Student: The target is a PRD domain protein from Clostridia, or possibly one domain of it.

Target sequence: MDINNRIKILYDGGVIDGKVRDLALKTAAWLSQMGINVEDEKGNMFITHLAMSFQRIKDGNTVEALEDFIIDELQNNKNYPKAQDFIDFIEKEGKIKLPESEKGYILLHICSLMEKEC

Starting binder sequence: MNKDLTREEVKEIQKTLTSKERLEFSFALSIYLDAKELERKYGGSEGVREIIKEMYEFAESVQ

Computed backbone of the complex, before any changes:
Amino acid sequence: MDINNRIKILYDGGVIDGKVRDLALKTAAWLSQMGINVEDEKGNMFITHLAMSFQRIKDGNTVEALEDFIIDELQNNKNYPKAQDFIDFIEKEGKIKLPESEKGYILLHICSLMEKEC
Amino acid sequence: MNKDLTREEVKEIQKTLTSKERLEFSFALSIYLDAKELERKYGGSEGVREIIKEMYEFAESVQ
């Protein structure tokens, strides 16, 4: 599915508002510029997760954090520094502060996407 | 994806996996939980229902 159409479907269905839609579109474009495929199955799943996460944060809702051993393993992933750069970009461009629980899930997704790069 | 797994059951499954497998399992579990949230809150839209179906199929393929 075209990623822009997926984001539009989420907006039209009331899952996300217009500001979250715009941030998700910007984020998808940036991932593509970094060479991360957002049009494959994993990329589609991540963008959906990210859009939901943004809306959850805007609504003031929280998620339960990842288990500590998963977080520790992510910190040792070779792609973790780049994933953290992406977190910093999201917070700067989106003017949003990501709760630690949401950061954990977003980092998980980004590291999984980058694992495909050989 | 097995529904209604406890937090402890998920944790025990993850300990049996390699690092790469744990990453993939955790990713799939995250998507499964997202699909459940969409279904519960936003299942009225045909487009969203199709997205939910895709997410469940993805999460189940990791088994």

All structures and outcomes here are computed predictions rather than measurements. What does p.Ser45Asp/p.Arg49Gln do to the binder?

Tutor: It is predicted to be neutral, so the parent sequence stays. Loop position 45 only grazes target Gly13 as either serine or aspartate, and neither side chain at 49, in helix 3, makes a lasting contact.

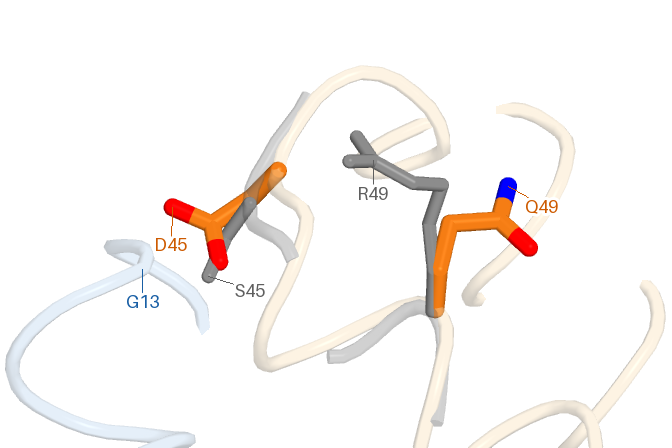
Binder p.Ser45Asp/p.Arg49Gln near target Gly13, with old side chains gray, new ones orange and target residues blue. These views use one predicted model apiece and draw its polar contacts as dashes; the description keeps to bonds found in a majority of the models.

Student: What about p.Ser26Leu/p.Leu33Gln/p.Tyr42His/p.Ser45Asp?

Tutor: Predicted binding is stronger, and this becomes the parent sequence. In helix 2, Leu26 keeps serine's contact with target Leu108 and also reaches Ile70, plausibly suiting that hydrophobic surface. His42 retains target Val15 but loses Gly14, Asp45 settles against target Gly13, and position 33 remains out of contact. No substitution can be credited alone.

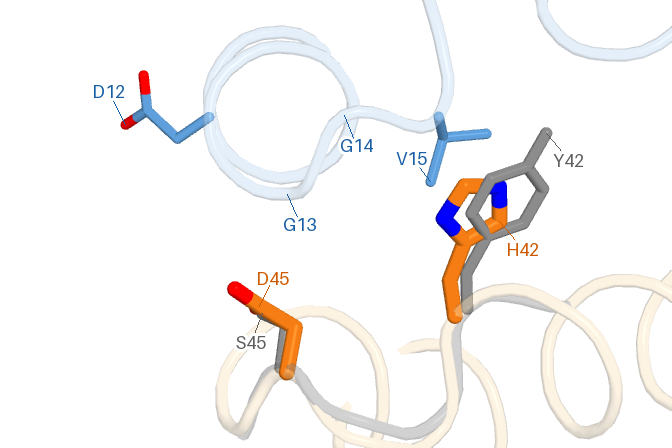
Binder p.Tyr42His/p.Ser45Asp beside target Asp12, Gly13, Gly14 and Val15.

Student: How does p.Gln14Asn/p.Leu26Ile/p.Asp45Glu/p.Phe58Met fare?

Tutor: It comes out behind in the prediction. In helix 1, the shorter Asn14 loses glutamine's hydrogen bond to target Glu67. Ile26 and Glu45 keep their neighbors, as does Met58 in helix 3, although a flexible chain may cover target Glu41, Lys42 and Met45 less well than a ring.

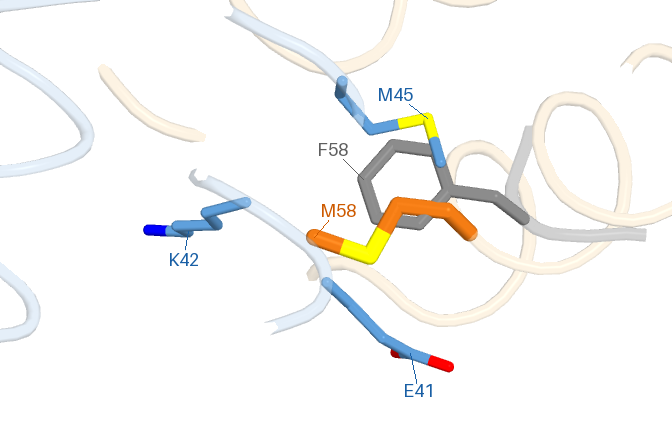
Binder p.Phe58Met with target Glu41, Lys42 and Met45.

Student: And p.Gln14Lys/p.Leu26Ser/p.His42Tyr?

Tutor: Predicted binding is about the same, and the parent sequence is kept. Lys14 trades the hydrogen bond to target Glu67 for a salt bridge and reaches Ile70, which Ser26 gives up. Tyr42 regains target Gly14. Gains may offset losses, but Leu26 and His42 appear dispensable in this combination.

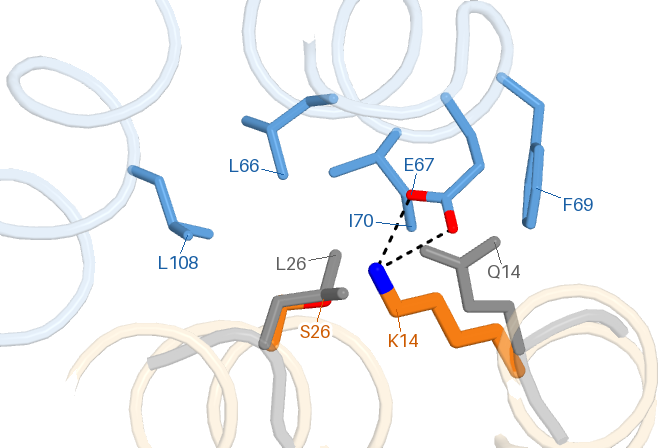
Binder p.Gln14Lys/p.Leu26Ser near target Glu67, Phe69, Ile70 and Leu108.

Student: What happens with p.Lys11Ile/p.Arg22Val/p.Phe58Asp?

Tutor: The variant is computed to be unfavorable. Ile11 exchanges a salt bridge with target Glu67 for contact with Phe69. In helix 2, Arg22 lies along target Phe69 and Ile70 and pairs with Glu73, whereas valine hardly reaches Glu73. Asp58 loses target Lys42 and brings a negative charge close to Glu41, where it is probably repelled.

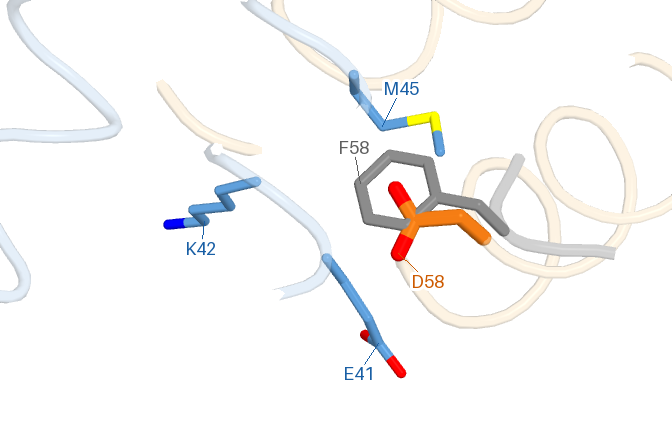
Binder p.Phe58Asp with target Glu41, Lys42 and Met45.

Student: What is the prediction for p.Leu23Asn/p.Gly47Glu?

Tutor: The pair is predicted to boost binding, and both substitutions are carried forward. Asn23, in helix 2, keeps target Leu108 but lets go of Cys111 and Ser112. Glu47 rests against target Ile9, which glycine only brushes. Replacing glycine may also steady helix 3, though the two effects cannot be separated.

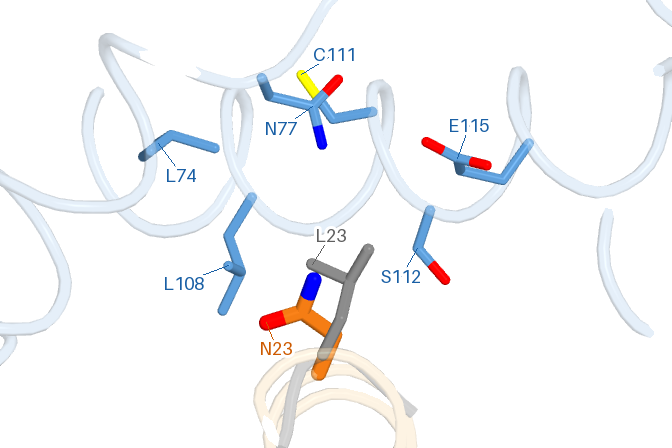
Binder p.Leu23Asn near target Leu108, Cys111, Ser112 and Glu115.

Student: How about p.Lys3Met/p.Ser19Pro/p.Phe27Val?

Tutor: This comes out ahead in the prediction and becomes the parent sequence. Loop position 3 has no stable contact either way. Pro19 replaces a hydrogen bond to target Glu73 with nonpolar contact, and proline often suits the beginning of a helix. Val27 gives up target Lys42, Met45 and Phe46, keeps His109 and gains Leu108. The smaller side chain may let helix 2 seat better, but the contacts alone do not explain the gain.

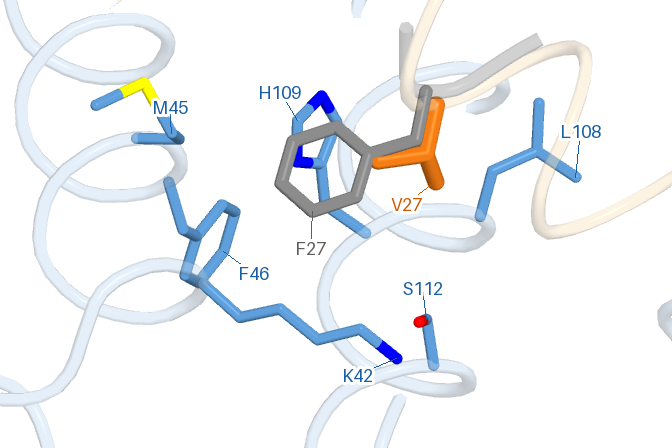
Binder p.Phe27Val among target Lys42, Met45, Phe46, Leu108 and His109.

Student: What does p.Arg7Lys/p.Lys11Gln do?

Tutor: It is predicted to be neutral and is not adopted. In helix 1, Lys7 preserves the salt bridge to target Glu64, though without arginine's close packing. Position 11 only skims target Glu67 before and after.

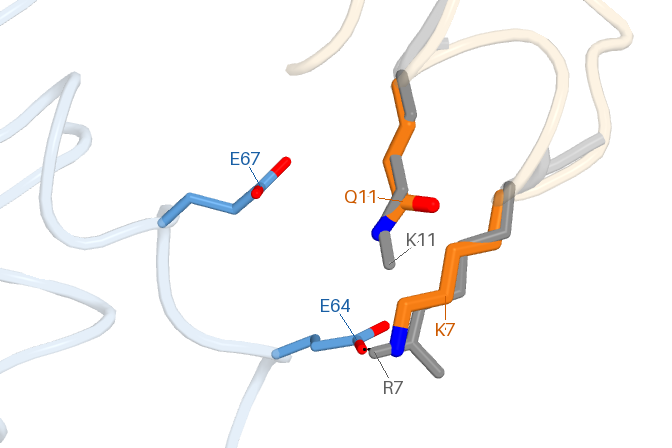
Binder p.Arg7Lys/p.Lys11Gln opposite target Glu64 and Glu67.

Student: And p.Asp34Thr/p.Met55Arg?

Tutor: These are predicted to diminish binding. Asp34, in helix 2, hydrogen-bonds to target His49 and forms a salt bridge with Arg56; threonine loses both, keeping only Met52. In helix 3, Arg55 retains methionine's contacts with target Met45 and Thr48 and adds a hydrogen bond to the Met45 backbone, but a charge may be costly on this largely nonpolar patch.

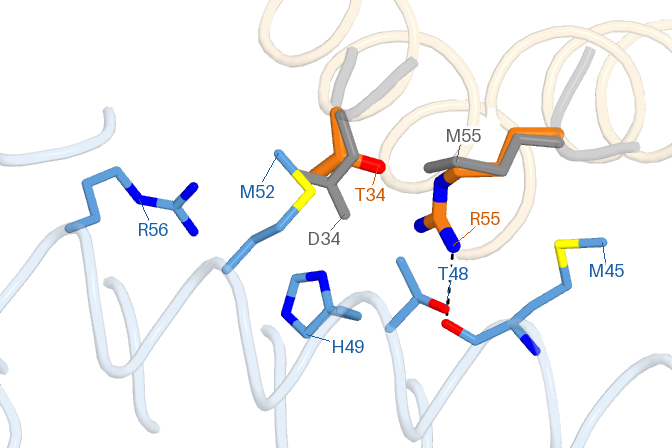
Binder p.Asp34Thr/p.Met55Arg with target Met45, Thr48, His49, Met52 and Arg56.

Student: What about p.Lys20Glu/p.Arg22Met/p.Glu24Gln?

Tutor: Predicted binding is weaker. Positions 20 and 24 lose only glancing contacts, with target Glu115 and Lys42 respectively. Met22 still meets target Phe69 but loses Ile70 and the Glu73 salt bridge. That seems the likeliest cause, suggesting that a long nonpolar chain does only part of arginine's job.

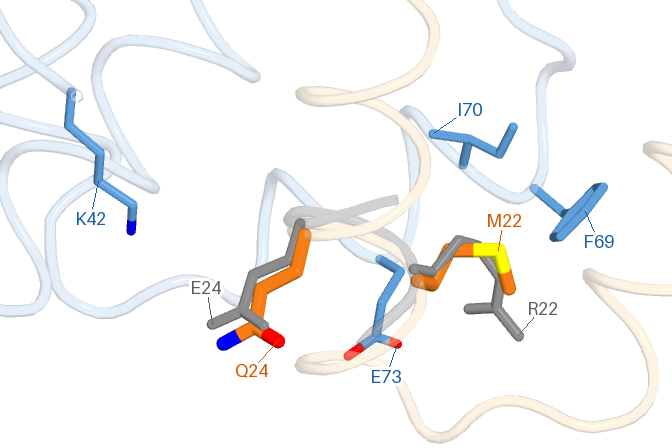
Binder p.Arg22Met/p.Glu24Gln near target Lys42, Phe69, Ile70 and Glu73.

Student: How does p.Arg22Val/p.Ser30Phe/p.His42Asn compare?

Tutor: It is predicted to be strongly deleterious. Val22 loses all of arginine's contacts. Ser30, midway along helix 2, touches target Tyr105 and hydrogen-bonds to His109; phenylalanine forfeits that bond and may crowd the site, despite reaching Leu66 and Leu108. New hydrogen bonds from Asn42 to the backbone of target Gly13 and Gly14 do not rescue the variant.

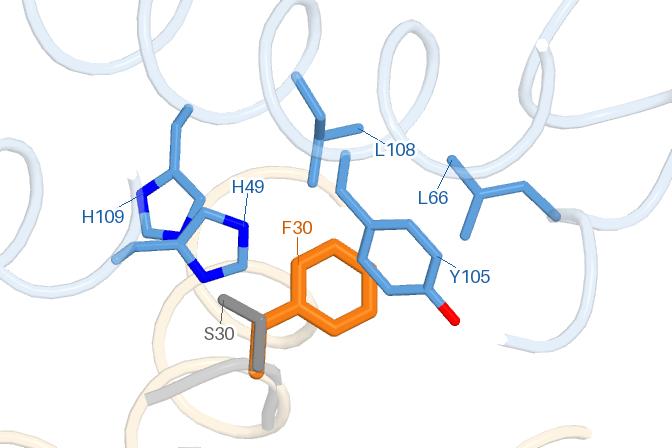
Binder p.Ser30Phe among target His49, Leu66, Tyr105, Leu108 and His109.

Student: What happens with p.Asp34Ala/p.Leu38Val/p.His42Lys?

Tutor: Predicted binding is much weaker. Ala34 cannot make aspartate's polar links to target His49 and Arg56. Further along helix 2, Val38 still touches target Val15 and Met52 but offers less hydrophobic bulk than leucine, while binder Lys42 keeps Val15 and adds Gly14. The lost links are the clearest suspect, though the other substitutions may contribute.

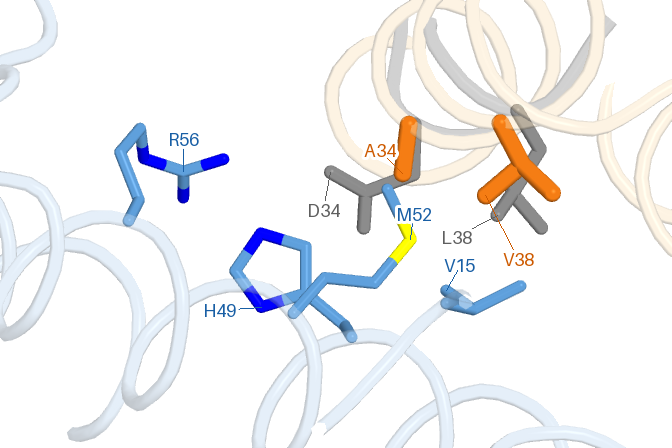
Binder p.Asp34Ala/p.Leu38Val with target Val15, His49, Met52 and Arg56.

Student: And p.Lys20Glu/p.Asn23Leu/p.Val27Phe/p.Ile51Leu?

Tutor: The combination is computed to be unfavorable. Glu20 loses a faint contact with target Glu115. Leu23 regains target Cys111 and Ser112, and Phe27 reaches Lys42, Phe46 and Ser112 while losing Leu108. In helix 3, Leu51 meets the same target residues as isoleucine: Met1, Arg6, Ile9 and Leu10. The contacts give no clear cause, but touching more of the target does not guarantee a better prediction.

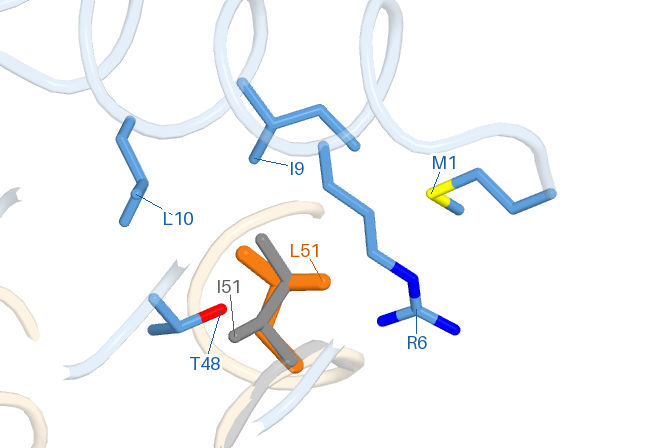
Binder p.Ile51Leu against target Met1, Arg6, Ile9 and Leu10.

Student: What does p.Arg7Glu/p.Asn23Arg/p.Leu38Met do?

Tutor: Predicted binding is essentially unchanged, so the parent sequence stands. Glu7 replaces a salt bridge with a like charge near target Glu64. Arg23, however, reaches target Cys111 and Ser112 and pairs with Glu115, while Met38 adds target Leu10 to Val15 and Met52. Either these effects cancel or the positions are tolerant.

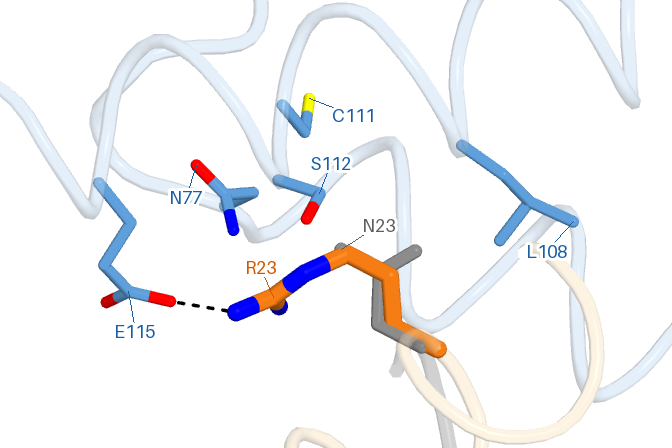
Binder p.Asn23Arg near target Leu108, Cys111, Ser112 and Glu115.

Student: How about p.Arg22Gln/p.Asp34Glu/p.Ile51Val/p.Glu54Lys?

Tutor: It falls behind in the prediction. Gln22 loses the salt bridge to target Glu73 and only grazes Phe69 and Ile70. Glu34 preserves aspartate's polar links. In helix 3, the smaller Val51 loses target Met1 and Leu10, and Lys54 gives up glutamate's salt bridge to target Arg6. Any of these losses could matter.

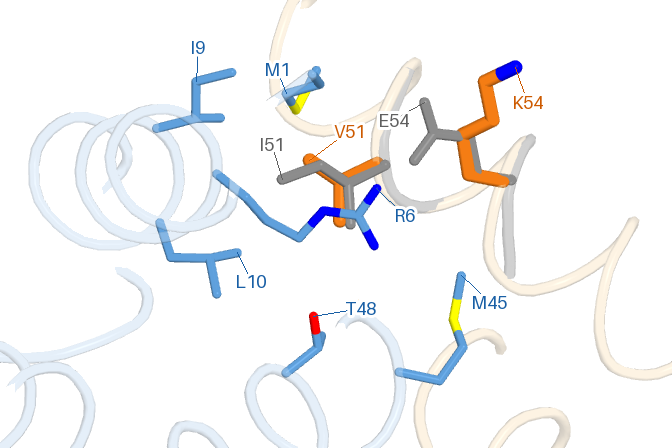
Binder p.Ile51Val/p.Glu54Lys near target Met1, Arg6, Ile9 and Leu10.

Student: What is the result for p.Asp34Glu/p.Phe58Leu?

Tutor: It is predicted to be deleterious. Glu34 keeps the links to target His49 and Arg56, but binder Glu37 loses its own salt bridge to Arg56, perhaps because the longer neighbor competes. Leu58 retains target Glu41 and Met45 but misses Lys42. Either substitution could be responsible.

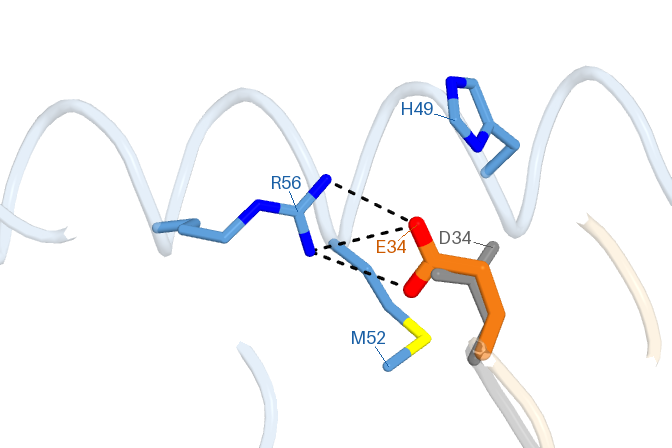
Binder p.Asp34Glu with target His49, Met52 and Arg56.

Student: And p.Arg22Glu/p.Leu26Pro?

Tutor: This is predicted to diminish binding sharply. Glu22 loses arginine's contacts and puts a negative charge near target Glu73. Pro26 still touches target Ile70 and Leu108, but proline lacks the backbone NH needed for hydrogen bonding inside a helix, so it probably strains helix 2.

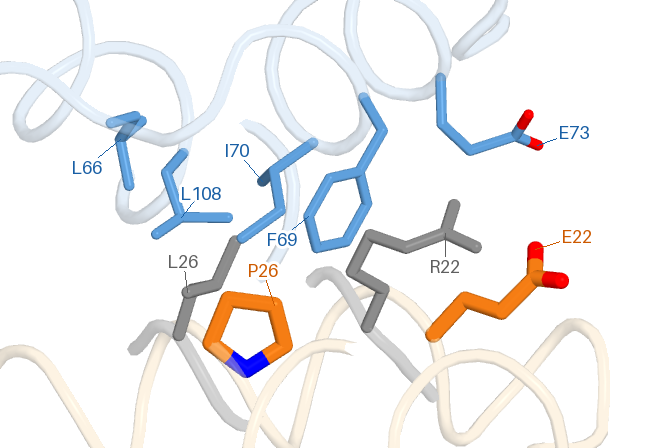
Binder p.Arg22Glu/p.Leu26Pro near target Phe69, Ile70, Glu73 and Leu108.

Student: Which design is best overall?

Tutor: The one carrying p.Lys3Met/p.Ser19Pro/p.Leu23Asn/p.Ser26Leu/p.Phe27Val/p.Leu33Gln/p.Tyr42His/p.Ser45Asp/p.Gly47Glu. It comes out far ahead of the starting binder in the prediction, with a confidently modelled interface.

Its sequence is: MNMDLTREEVKEIQKTLTPKERNEFLVALSIYQDAKELERKHGGDEEVREIIKEMYEFAESVQ

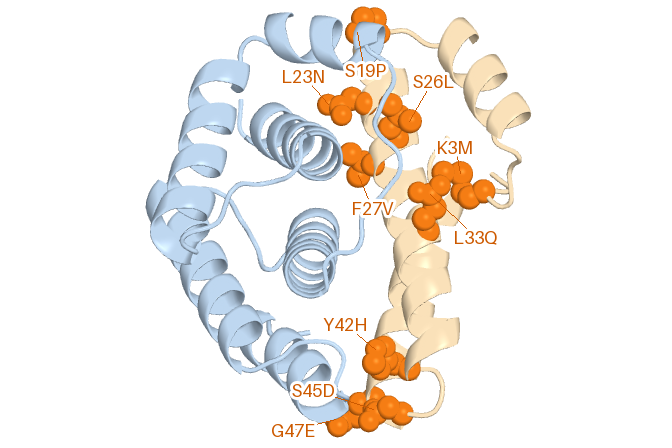
The whole final complex, with the target pale blue, the binder pale orange and side chains that differ from the start as orange spheres.

Student: What does this target want from a binder?

Tutor: Helices 2 and 3 carry most of the interface, and since substitutions come in groups, individual preferences are inferences. The predictions favor arginine at binder position 22, long enough to cover target Phe69 and Ile70 and charged to pair with Glu73. They favor aspartate at 34, linking target His49 and Arg56, with binder Glu37 sharing that arginine. Every variant replacing Arg22 or Asp34 is predicted to be weaker.

Between them, the predictions favor compact Val27 and polar Ser30 beside target His109, while Leu26 suits target Ile70 and Leu108 without being essential. Binder Leu38 supplies hydrophobic bulk against target Val15 and Met52. In helix 3, they favor Ile51 against target Ile9 and Leu10, acidic Glu54 opposite Arg6, nonpolar Met55 over Met45 and Thr48, and aromatic Phe58 across Glu41, Lys42 and Met45. Binder positions 7, 11 and 49 appear more forgiving.

The predictions argue against acids at binder positions 22 and 58, where they face target glutamates, a bulky ring at 30, removing the charge at 34, and proline within helix 2 at 26.